Tuning a minibinder against a DUF1488 family protein

The target is a DUF1488 family protein from Burkholderiales, and the sequence used here may be a single domain of it. Its binding site combines helix residues with loops that offer arginines, exposed backbone and a small nonpolar patch.

Target sequence: MTQAPFFHADSGAVRFWVPIDDKLVGCSISRETLHHRFRPGVQGDDPLETFNTYSSDIIAAVKRRVAQGSIEPVMLREYDLRQPGTT

The starting design, an 89-residue minibinder: MSLEERVKKMIERAKRLAKEKGLTPVAIDYDEDEIILYFLDKNGRAYRLNSYIGDDKLYDFHFIFDSEESFLKWLKHNKGGEPASELLN

All structures here are computed rather than measured, so read every effect on binding as a prediction. Each candidate makes substitutions in the parent, the best design so far, and they are carried forward only if that candidate becomes the new parent. Residues belong to the binder unless marked as the target's.

Candidate 1 combines Asp31→Thr and Phe65→Met. In the parent, loop residue Asp31 forms a salt bridge with target Arg82, and Phe65, on strand 4, rests against target Pro73. Predicted affinity falls sharply. The binder can no longer be placed reliably on the target, so the cost could lie in losing the charge, the aromatic ring or both.

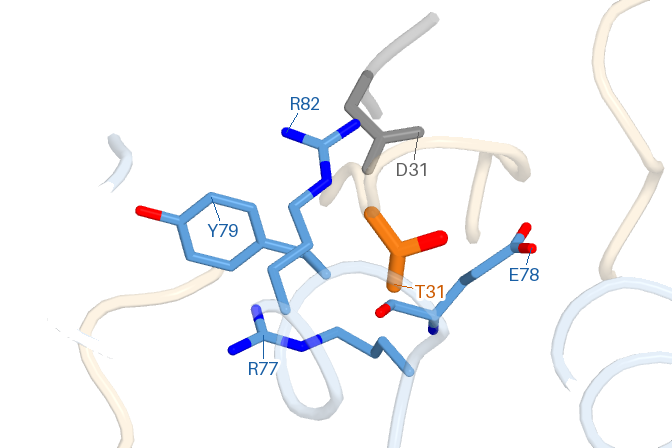
Asp31→Thr overlaid on the parent's pose, with the old side chain gray, the new one orange and target Arg77, Glu78, Tyr79 and Arg82 blue. In every panel, a dashed line is a polar contact in that particular model; the description keeps to bonds found in a majority of the models.

Candidate 2 changes an acidic stretch leading into strand 2 with Glu32→Gln, Asp33→Lys and Glu34→Tyr. Glu32 has no lasting contact, Asp33 pairs with target Arg82, and Glu34 hydrogen-bonds to the backbone of target Glu78. Computed binding goes down steeply, and no dependable bound arrangement emerges. Removing so much negative charge plausibly suits this arginine-bearing surface poorly.

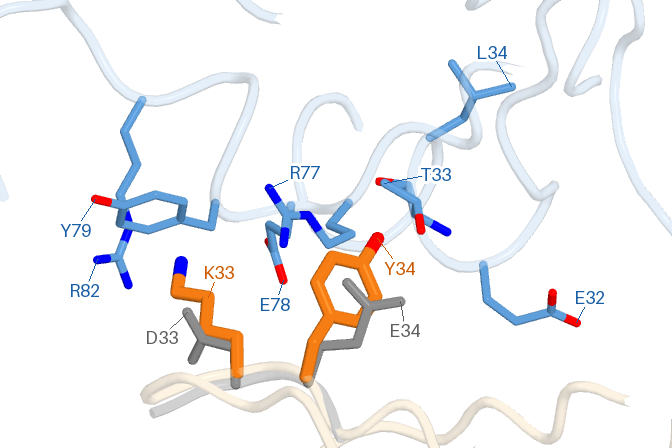
Glu34→Tyr and Asp33→Lys overlaid on the parent's pose, near target Thr33, Arg77, Glu78 and Arg82.

Candidate 3 carries Asp31→Ser and Tyr52→Gln. Asp31 pairs with target Arg82, while Tyr52, on strand 3, hydrogen-bonds to target Thr33 and lies against target His36. The pair is predicted to weaken binding. The pose is uncertain, and either the missing carboxylate or the missing ring could be responsible.

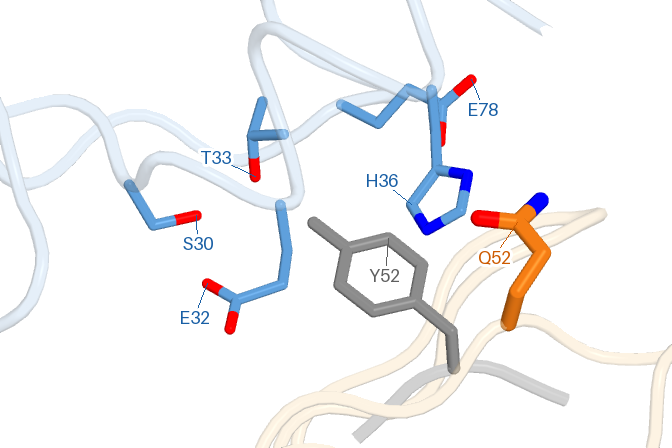
Tyr52→Gln with target Ser30, Glu32, Thr33, His36 and Glu78.

Candidate 4 makes two loop substitutions, Asp55→Thr and Gly80→Trp. Asp55 only grazes target His36, as Gly80 does target Arg77. Predicted affinity falls a long way, with no trustworthy pose to inspect. Tryptophan may be hard to fit where glycine sat, but its effect cannot be separated from the threonine's.

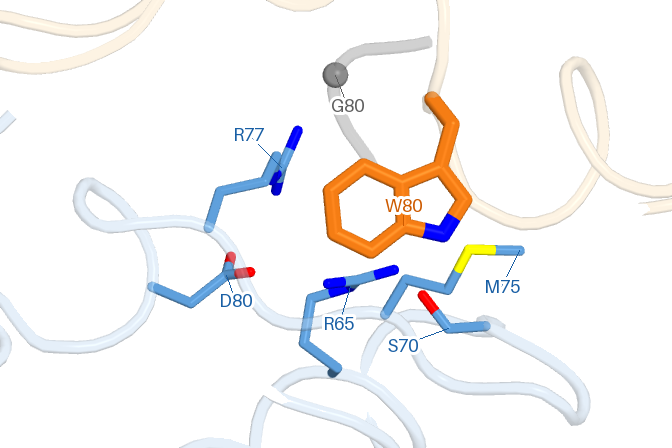
Gly80→Trp overlaid on the parent's pose, near target Arg65, Ser70, Met75 and Arg77.

Candidate 5 brings Glu32→Lys, Asp55→Glu and Glu82→Arg, all in loops. Glu32 and Glu82 have no stable partners on the target, and Asp55 just reaches target His36. Computed binding goes up, making this the new parent. Glu55 now hydrogen-bonds to and packs against target His36, probably helped by its extra methylene. Binder Arg82 lies against target Arg77, and Lys32 sits near target Arg82. These like-charge approaches are tolerated, though no single substitution can be credited with the gain.

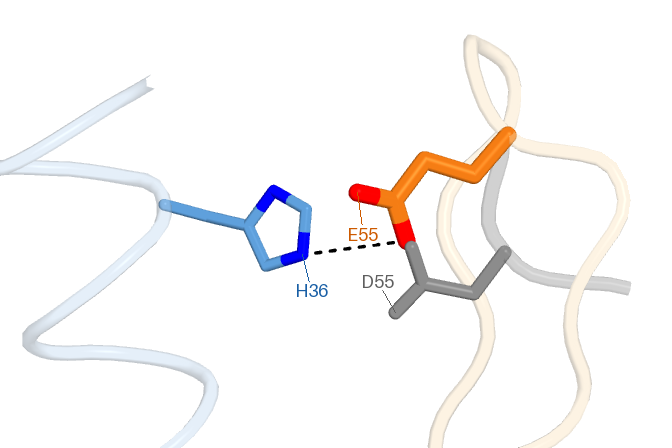
Asp55→Glu beside target His36.

Candidate 6 introduces Met10→Arg in helix 1 and Lys73→Arg in helix 2, where neither old residue keeps contact with the target. Predicted affinity rises, and both substitutions pass into the parent. Arg10 makes no lasting contact and Arg73 merely brushes target Ile71, so the interface does little to explain the gain.

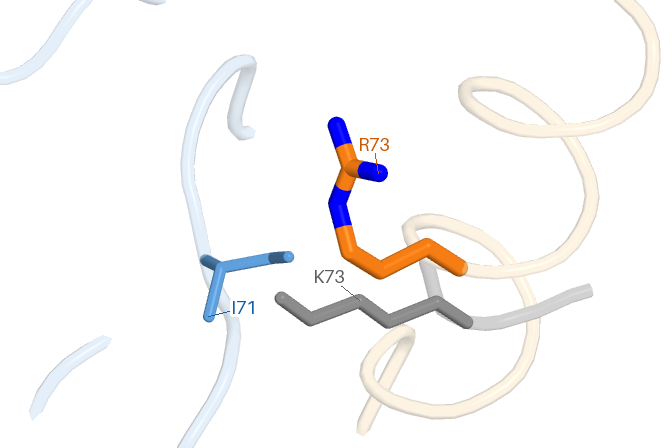
Lys73→Arg beside target Ile71.

Candidate 7 combines His62→Glu, Ile64→Leu and Lys79→Tyr. On strand 4, His62 lies against target Ser11 and Gly12, and Ile64 against target Met75. Loop residue Lys79 makes backbone hydrogen bonds with target Arg65, Ser70 and Arg77 and touches target Gln68 and Gly69. Computed binding goes down sharply. Leu64 still meets target Met75, but Glu62 keeps only target Ser11, and Tyr79 simply leans on target Arg77. Trp74 also loses its packing on target Pro73, and Glu34 loses contacts, suggesting a disturbance spread across the interface.

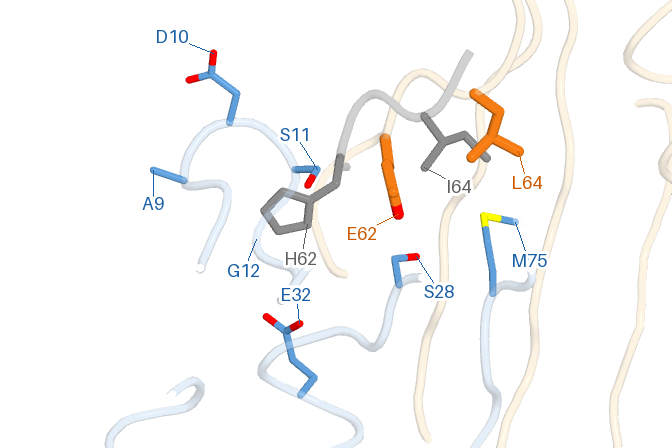
His62→Glu and Ile64→Leu with target Asp10, Ser11, Gly12, Glu32 and Met75.

Candidate 8 pairs His62→Tyr with Gly80→Glu. His62 sits on target Ser11 and Gly12, while Gly80 lightly touches target Gln68, Arg77 and Tyr79. Together they are predicted to weaken binding greatly. Yet Tyr62 keeps the packing and adds a hydrogen bond to target Glu32, and Glu80 forms a salt bridge with target Arg77, although Lys79 loses its bond to that arginine. The contacts leave so large a drop unexplained: attractive new interactions do not guarantee a better design.

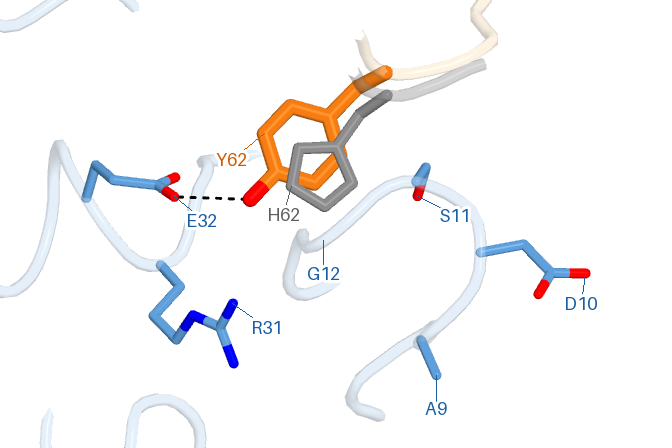
His62→Tyr with target Ser11, Gly12, Arg31 and Glu32.

Candidate 9 makes just Tyr59→Gln, in a loop where the tyrosine lies against target Glu32 and hydrogen-bonds to target His36. Predicted affinity falls. Gln59 retains the packing but not the hydrogen bond, which suggests that the long, rigid tyrosine is better at spanning both target residues.

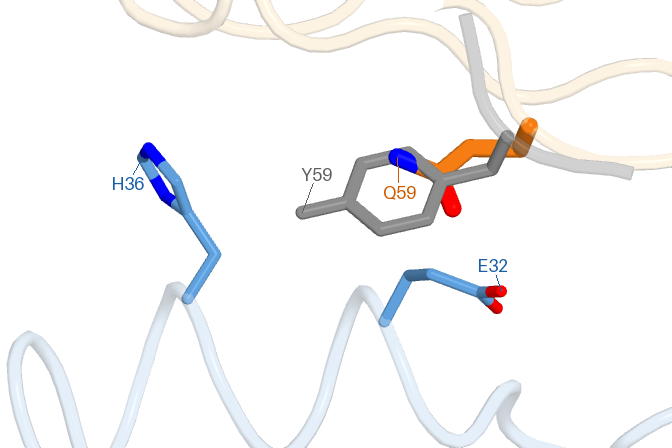
Tyr59→Gln with target Glu32 and His36.

Candidate 10 tests Lys79→Glu alone, at the residue with backbone bonds to target Arg65, Ser70 and Arg77. Computed binding goes down by a wide margin. Those bonds vanish, and Glu79 only skims target Arg77. An acid might seem a natural partner for nearby arginines, but no salt bridge forms, and it may instead favor a less suitable loop arrangement.

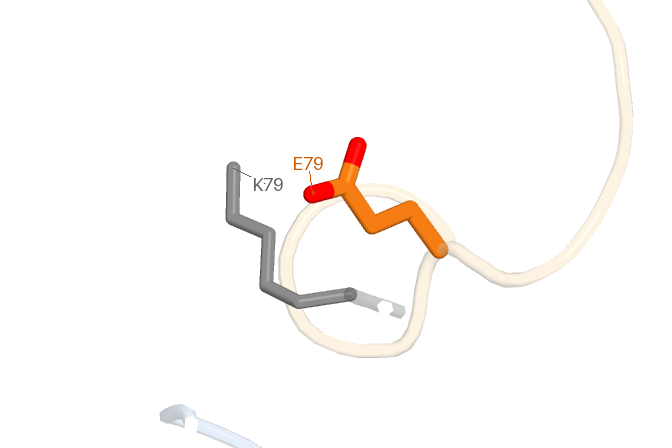
Lys79→Glu with the parent overlaid on the new pose and no target residue near enough to draw.

Candidate 11 makes Tyr52→Trp. In this parent the tyrosine packs against target Glu32 and His36 and hydrogen-bonds to the backbone of target Thr33. The substitution is predicted to weaken binding. Trp52 touches the same residues but hydrogen-bonds to target Glu78 instead. Tyrosine's size and hydroxyl placement probably fit this helix surface better.

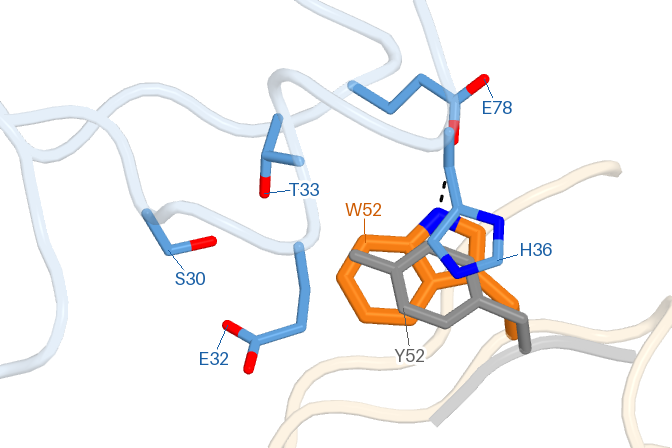
Tyr52→Trp with target Glu32, Thr33, His36 and Glu78.

Candidate 12 isolates Lys79→Tyr, replacing the residue that lies along target Gln68 and Gly69 and makes backbone bonds nearby. Predicted affinity falls. Tyr79 trades those contacts for packing on target Arg77, and Glu34 stops packing on target Glu78. New hydrogen bonds from His62 and Asn78 do not compensate, perhaps because the bulky ring shifts how the binder sits.

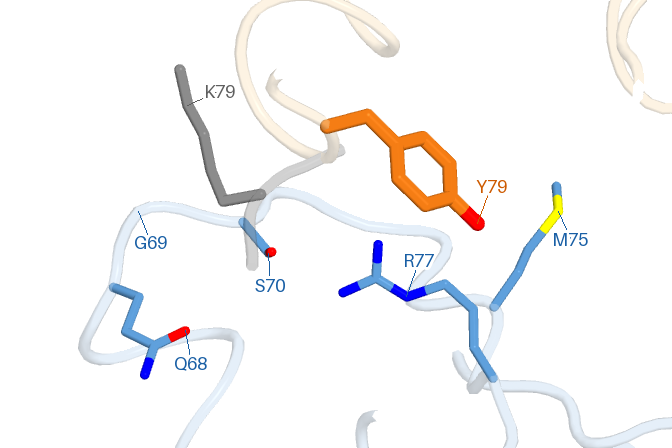
Lys79→Tyr with target Gln68, Gly69, Ser70, Met75 and Arg77.

Candidate 13 joins Tyr52→Phe, His62→Ser and Lys79→Glu. The old residues meet, respectively, the target helix around Thr33, the target's Ser11 and Gly12, and the target surface around Ser70. Computed binding goes down heavily. Phe52 still packs but has no hydroxyl to bond with target Thr33, Ser62 bonds to the backbone of target Ser11, and Glu79 rests on target Arg77. Lys79→Glu is very costly alone, so this says little about the other two.

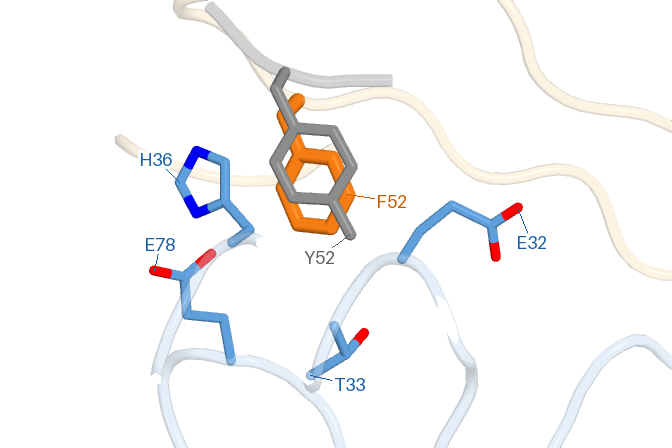
Tyr52→Phe with target Glu32, Thr33, His36 and Glu78.

Candidate 14 places acids in the loops with Lys32→Glu, Lys79→Glu and Gly80→Asp. Lys32 sits near target Arg82, Lys79 makes its backbone bonds, and Gly80 has only glancing contacts. Predicted affinity falls. Binder Glu32 finds no steady partner, Glu79 hardly reaches target Arg77, and Asp80 forms a salt bridge with target Arg65. The loss is milder than with Lys79→Glu alone, so one or both companions may partly offset it.

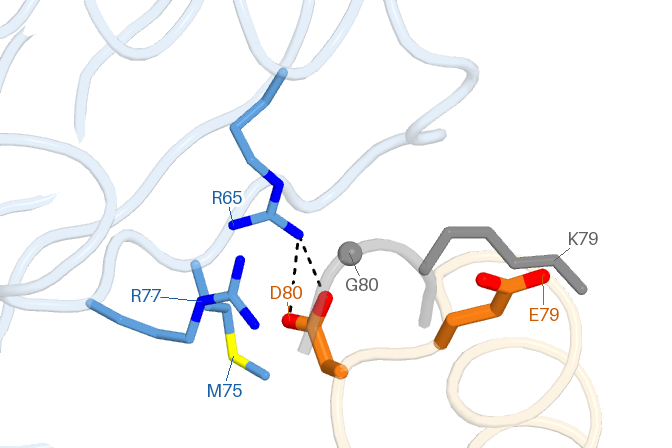
Lys79→Glu and Gly80→Asp with the parent overlaid on the new pose, near target Arg65, Met75 and Arg77.

Candidate 15 carries Asn50→Ser, His62→Glu and Asp66→Ser. Asn50, on strand 3, touches target Glu32, His62 covers target Ser11 and Gly12, and loop residue Asp66 has no regular contact. The set is predicted to weaken binding severely. Neither serine engages the target, Glu62 only grazes target Ser11, and Glu34 loses its bond to target Thr33 and its packing on target Glu78. Ser50 may be too short, and Glu62 may be unwelcome near the target's acidic Asp10 and Glu32.

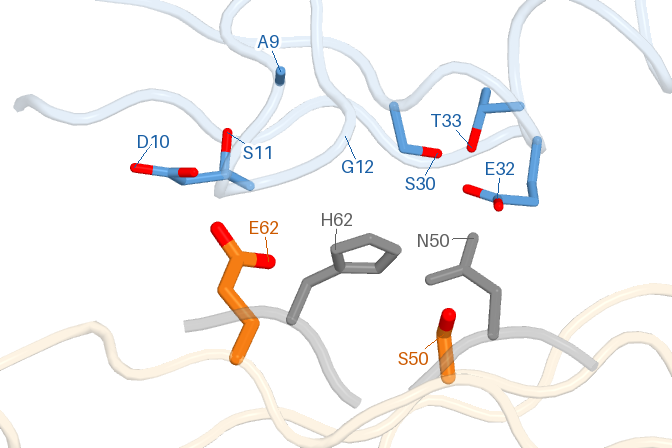
His62→Glu and Asn50→Ser with target Asp10, Ser11, Gly12, Ser30 and Glu32.

Candidate 16 combines His62→Thr, Trp74→Phe and Gly81→Trp. His62 meets target Ser11 and Gly12, and loop residue Gly81 brushes target Arg77. Trp74, on helix 2, packs against target Pro73 and Met75 and hydrogen-bonds to the proline's backbone. Computed binding goes down sharply, and the pose becomes unreliable. Phenylalanine lacks the indole NH that can donate such a bond, a plausible cost, though the other substitutions may matter as much.

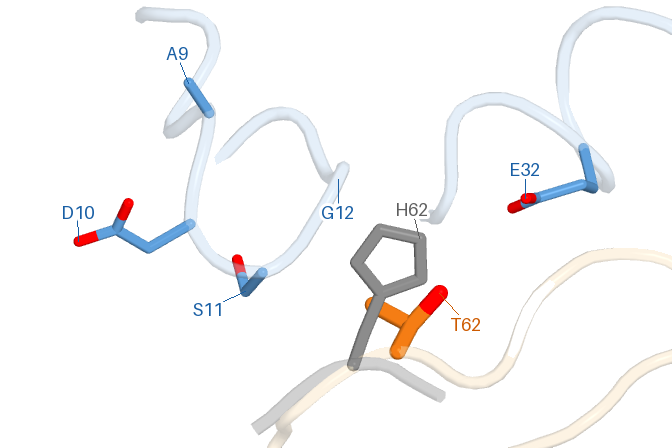
His62→Thr with target Ala9, Asp10, Ser11, Gly12 and Glu32.

Candidate 17 makes Lys79→Gln alone, again at the residue with backbone bonds to target Arg65, Ser70 and Arg77. Predicted affinity rises, and this becomes the parent. Gln79 has no persistent target contact, while His62 gains a hydrogen bond to the backbone of target Asp10. The lysine's charge and contacts are therefore dispensable in the models. A neutral, flexible side chain may let the binder settle in a way that glutamate and tyrosine do not.

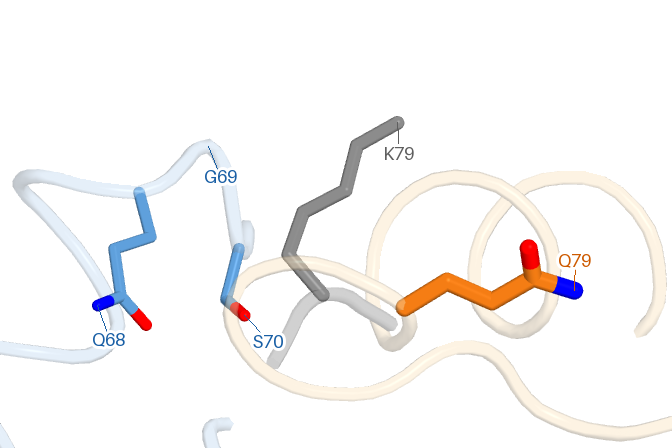
Lys79→Gln with target Gln68, Gly69 and Ser70.

Candidate 18 introduces Ser70→Glu in the binder's helix 2, where the serine has no sustained contact with the target. Computed binding goes down steeply. Glu70 makes none either, but hydrogen bonds disappear between Arg48 and target Ser11, Asn50 and target Ser30, and His62 and target Asp10. The effect appears indirect, and the contacts do not reveal how it reaches the strands.

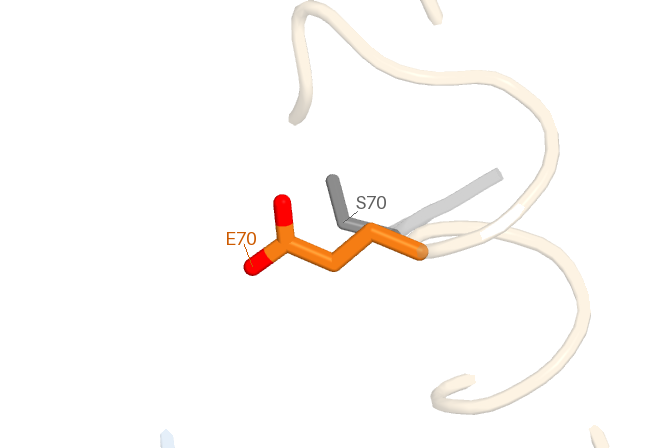
Ser70→Glu, with no target residue near enough to draw.

Candidate 19 pairs Ser51→Ala, on strand 3, with Gly80→Asp. Ser51 has no stable target contact, and Gly80 now skims target Gln68 and Ser70. The pair is predicted to strengthen binding and is kept. Ala51 remains out of contact, while Asp80 forms a salt bridge with target Arg77. Among other shifts, Asp31 gains a bond to the backbone of target Tyr79, and Asp33 loses its salt bridge with target Arg82. The new charge pair may help, but Glu80 makes the same pair in candidate 8, so context or side-chain length probably matters, and Ala51 may contribute.

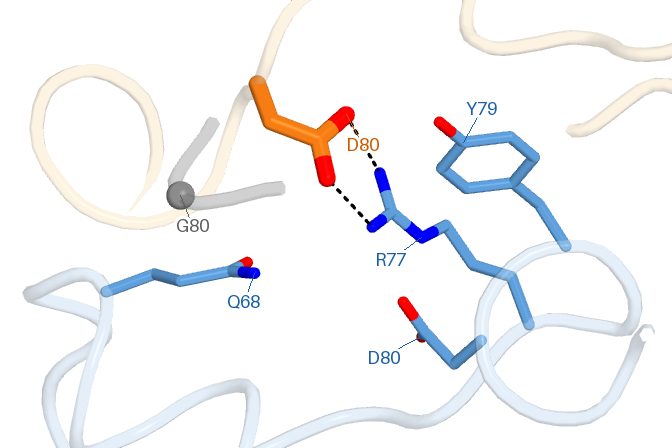
Gly80→Asp with the parent overlaid on the new pose, near target Gln68, Arg77, Tyr79 and Asp80.

Candidate 19 is the best design overall, with predicted affinity far above the start and a confidently modeled interface. It carries Met10→Arg, Glu32→Lys, Ser51→Ala, Asp55→Glu, Lys73→Arg, Lys79→Gln, Gly80→Asp and Glu82→Arg.

Final sequence: MSLEERVKKRIERAKRLAKEKGLTPVAIDYDKDEIILYFLDKNGRAYRLNAYIGEDKLYDFHFIFDSEESFLRWLKHNQDGRPASELLN

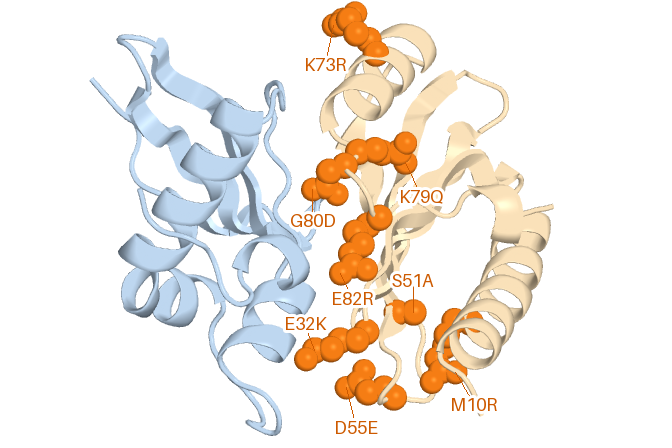
The final complex, with the target pale blue, the binder pale orange and side chains that differ from the start shown as orange spheres.

The predictions favor a binder that meets the target's arginines with well-placed acids: Asp29 and Asp80 at target Arg77, and Asp31 at target Arg82, with Glu34 bonding to target Thr33 and the backbone of target Glu78. The target's nonpolar Ile71, Pro73 and Met75 are covered by the aromatic and aliphatic side chains of His77, Phe65, Trp74 and Ile64, with Asn78 adding hydrogen bonds alongside. Support for these positions comes from modeled contacts and combined substitutions, since none is changed alone.

At the target helix bearing Glu32, Thr33 and His36, the predictions favor side chains that both pack and hydrogen-bond. Tyrosine is preferred over tryptophan at binder position 52 and over glutamine at 59, and Glu55 reaches target His36 beside them. Arg48, Asn50 and His62 supply polar contacts to target Ser30, target Glu32 and the target backbone from Asp10 to Gly12. Every candidate replacing His62 fares much worse, though always with other substitutions present.

At binder position 79 the predictions favor glutamine, then lysine, and disfavor tyrosine and especially glutamate. They also argue against glutamate at binder position 70 and, less directly, against tryptophan at 80 or 81 or removing all the acids from 32 to 34. Matching the target's charge is not enough, as an acid belongs to the best design at position 80 yet is predicted to weaken binding greatly just one residue earlier.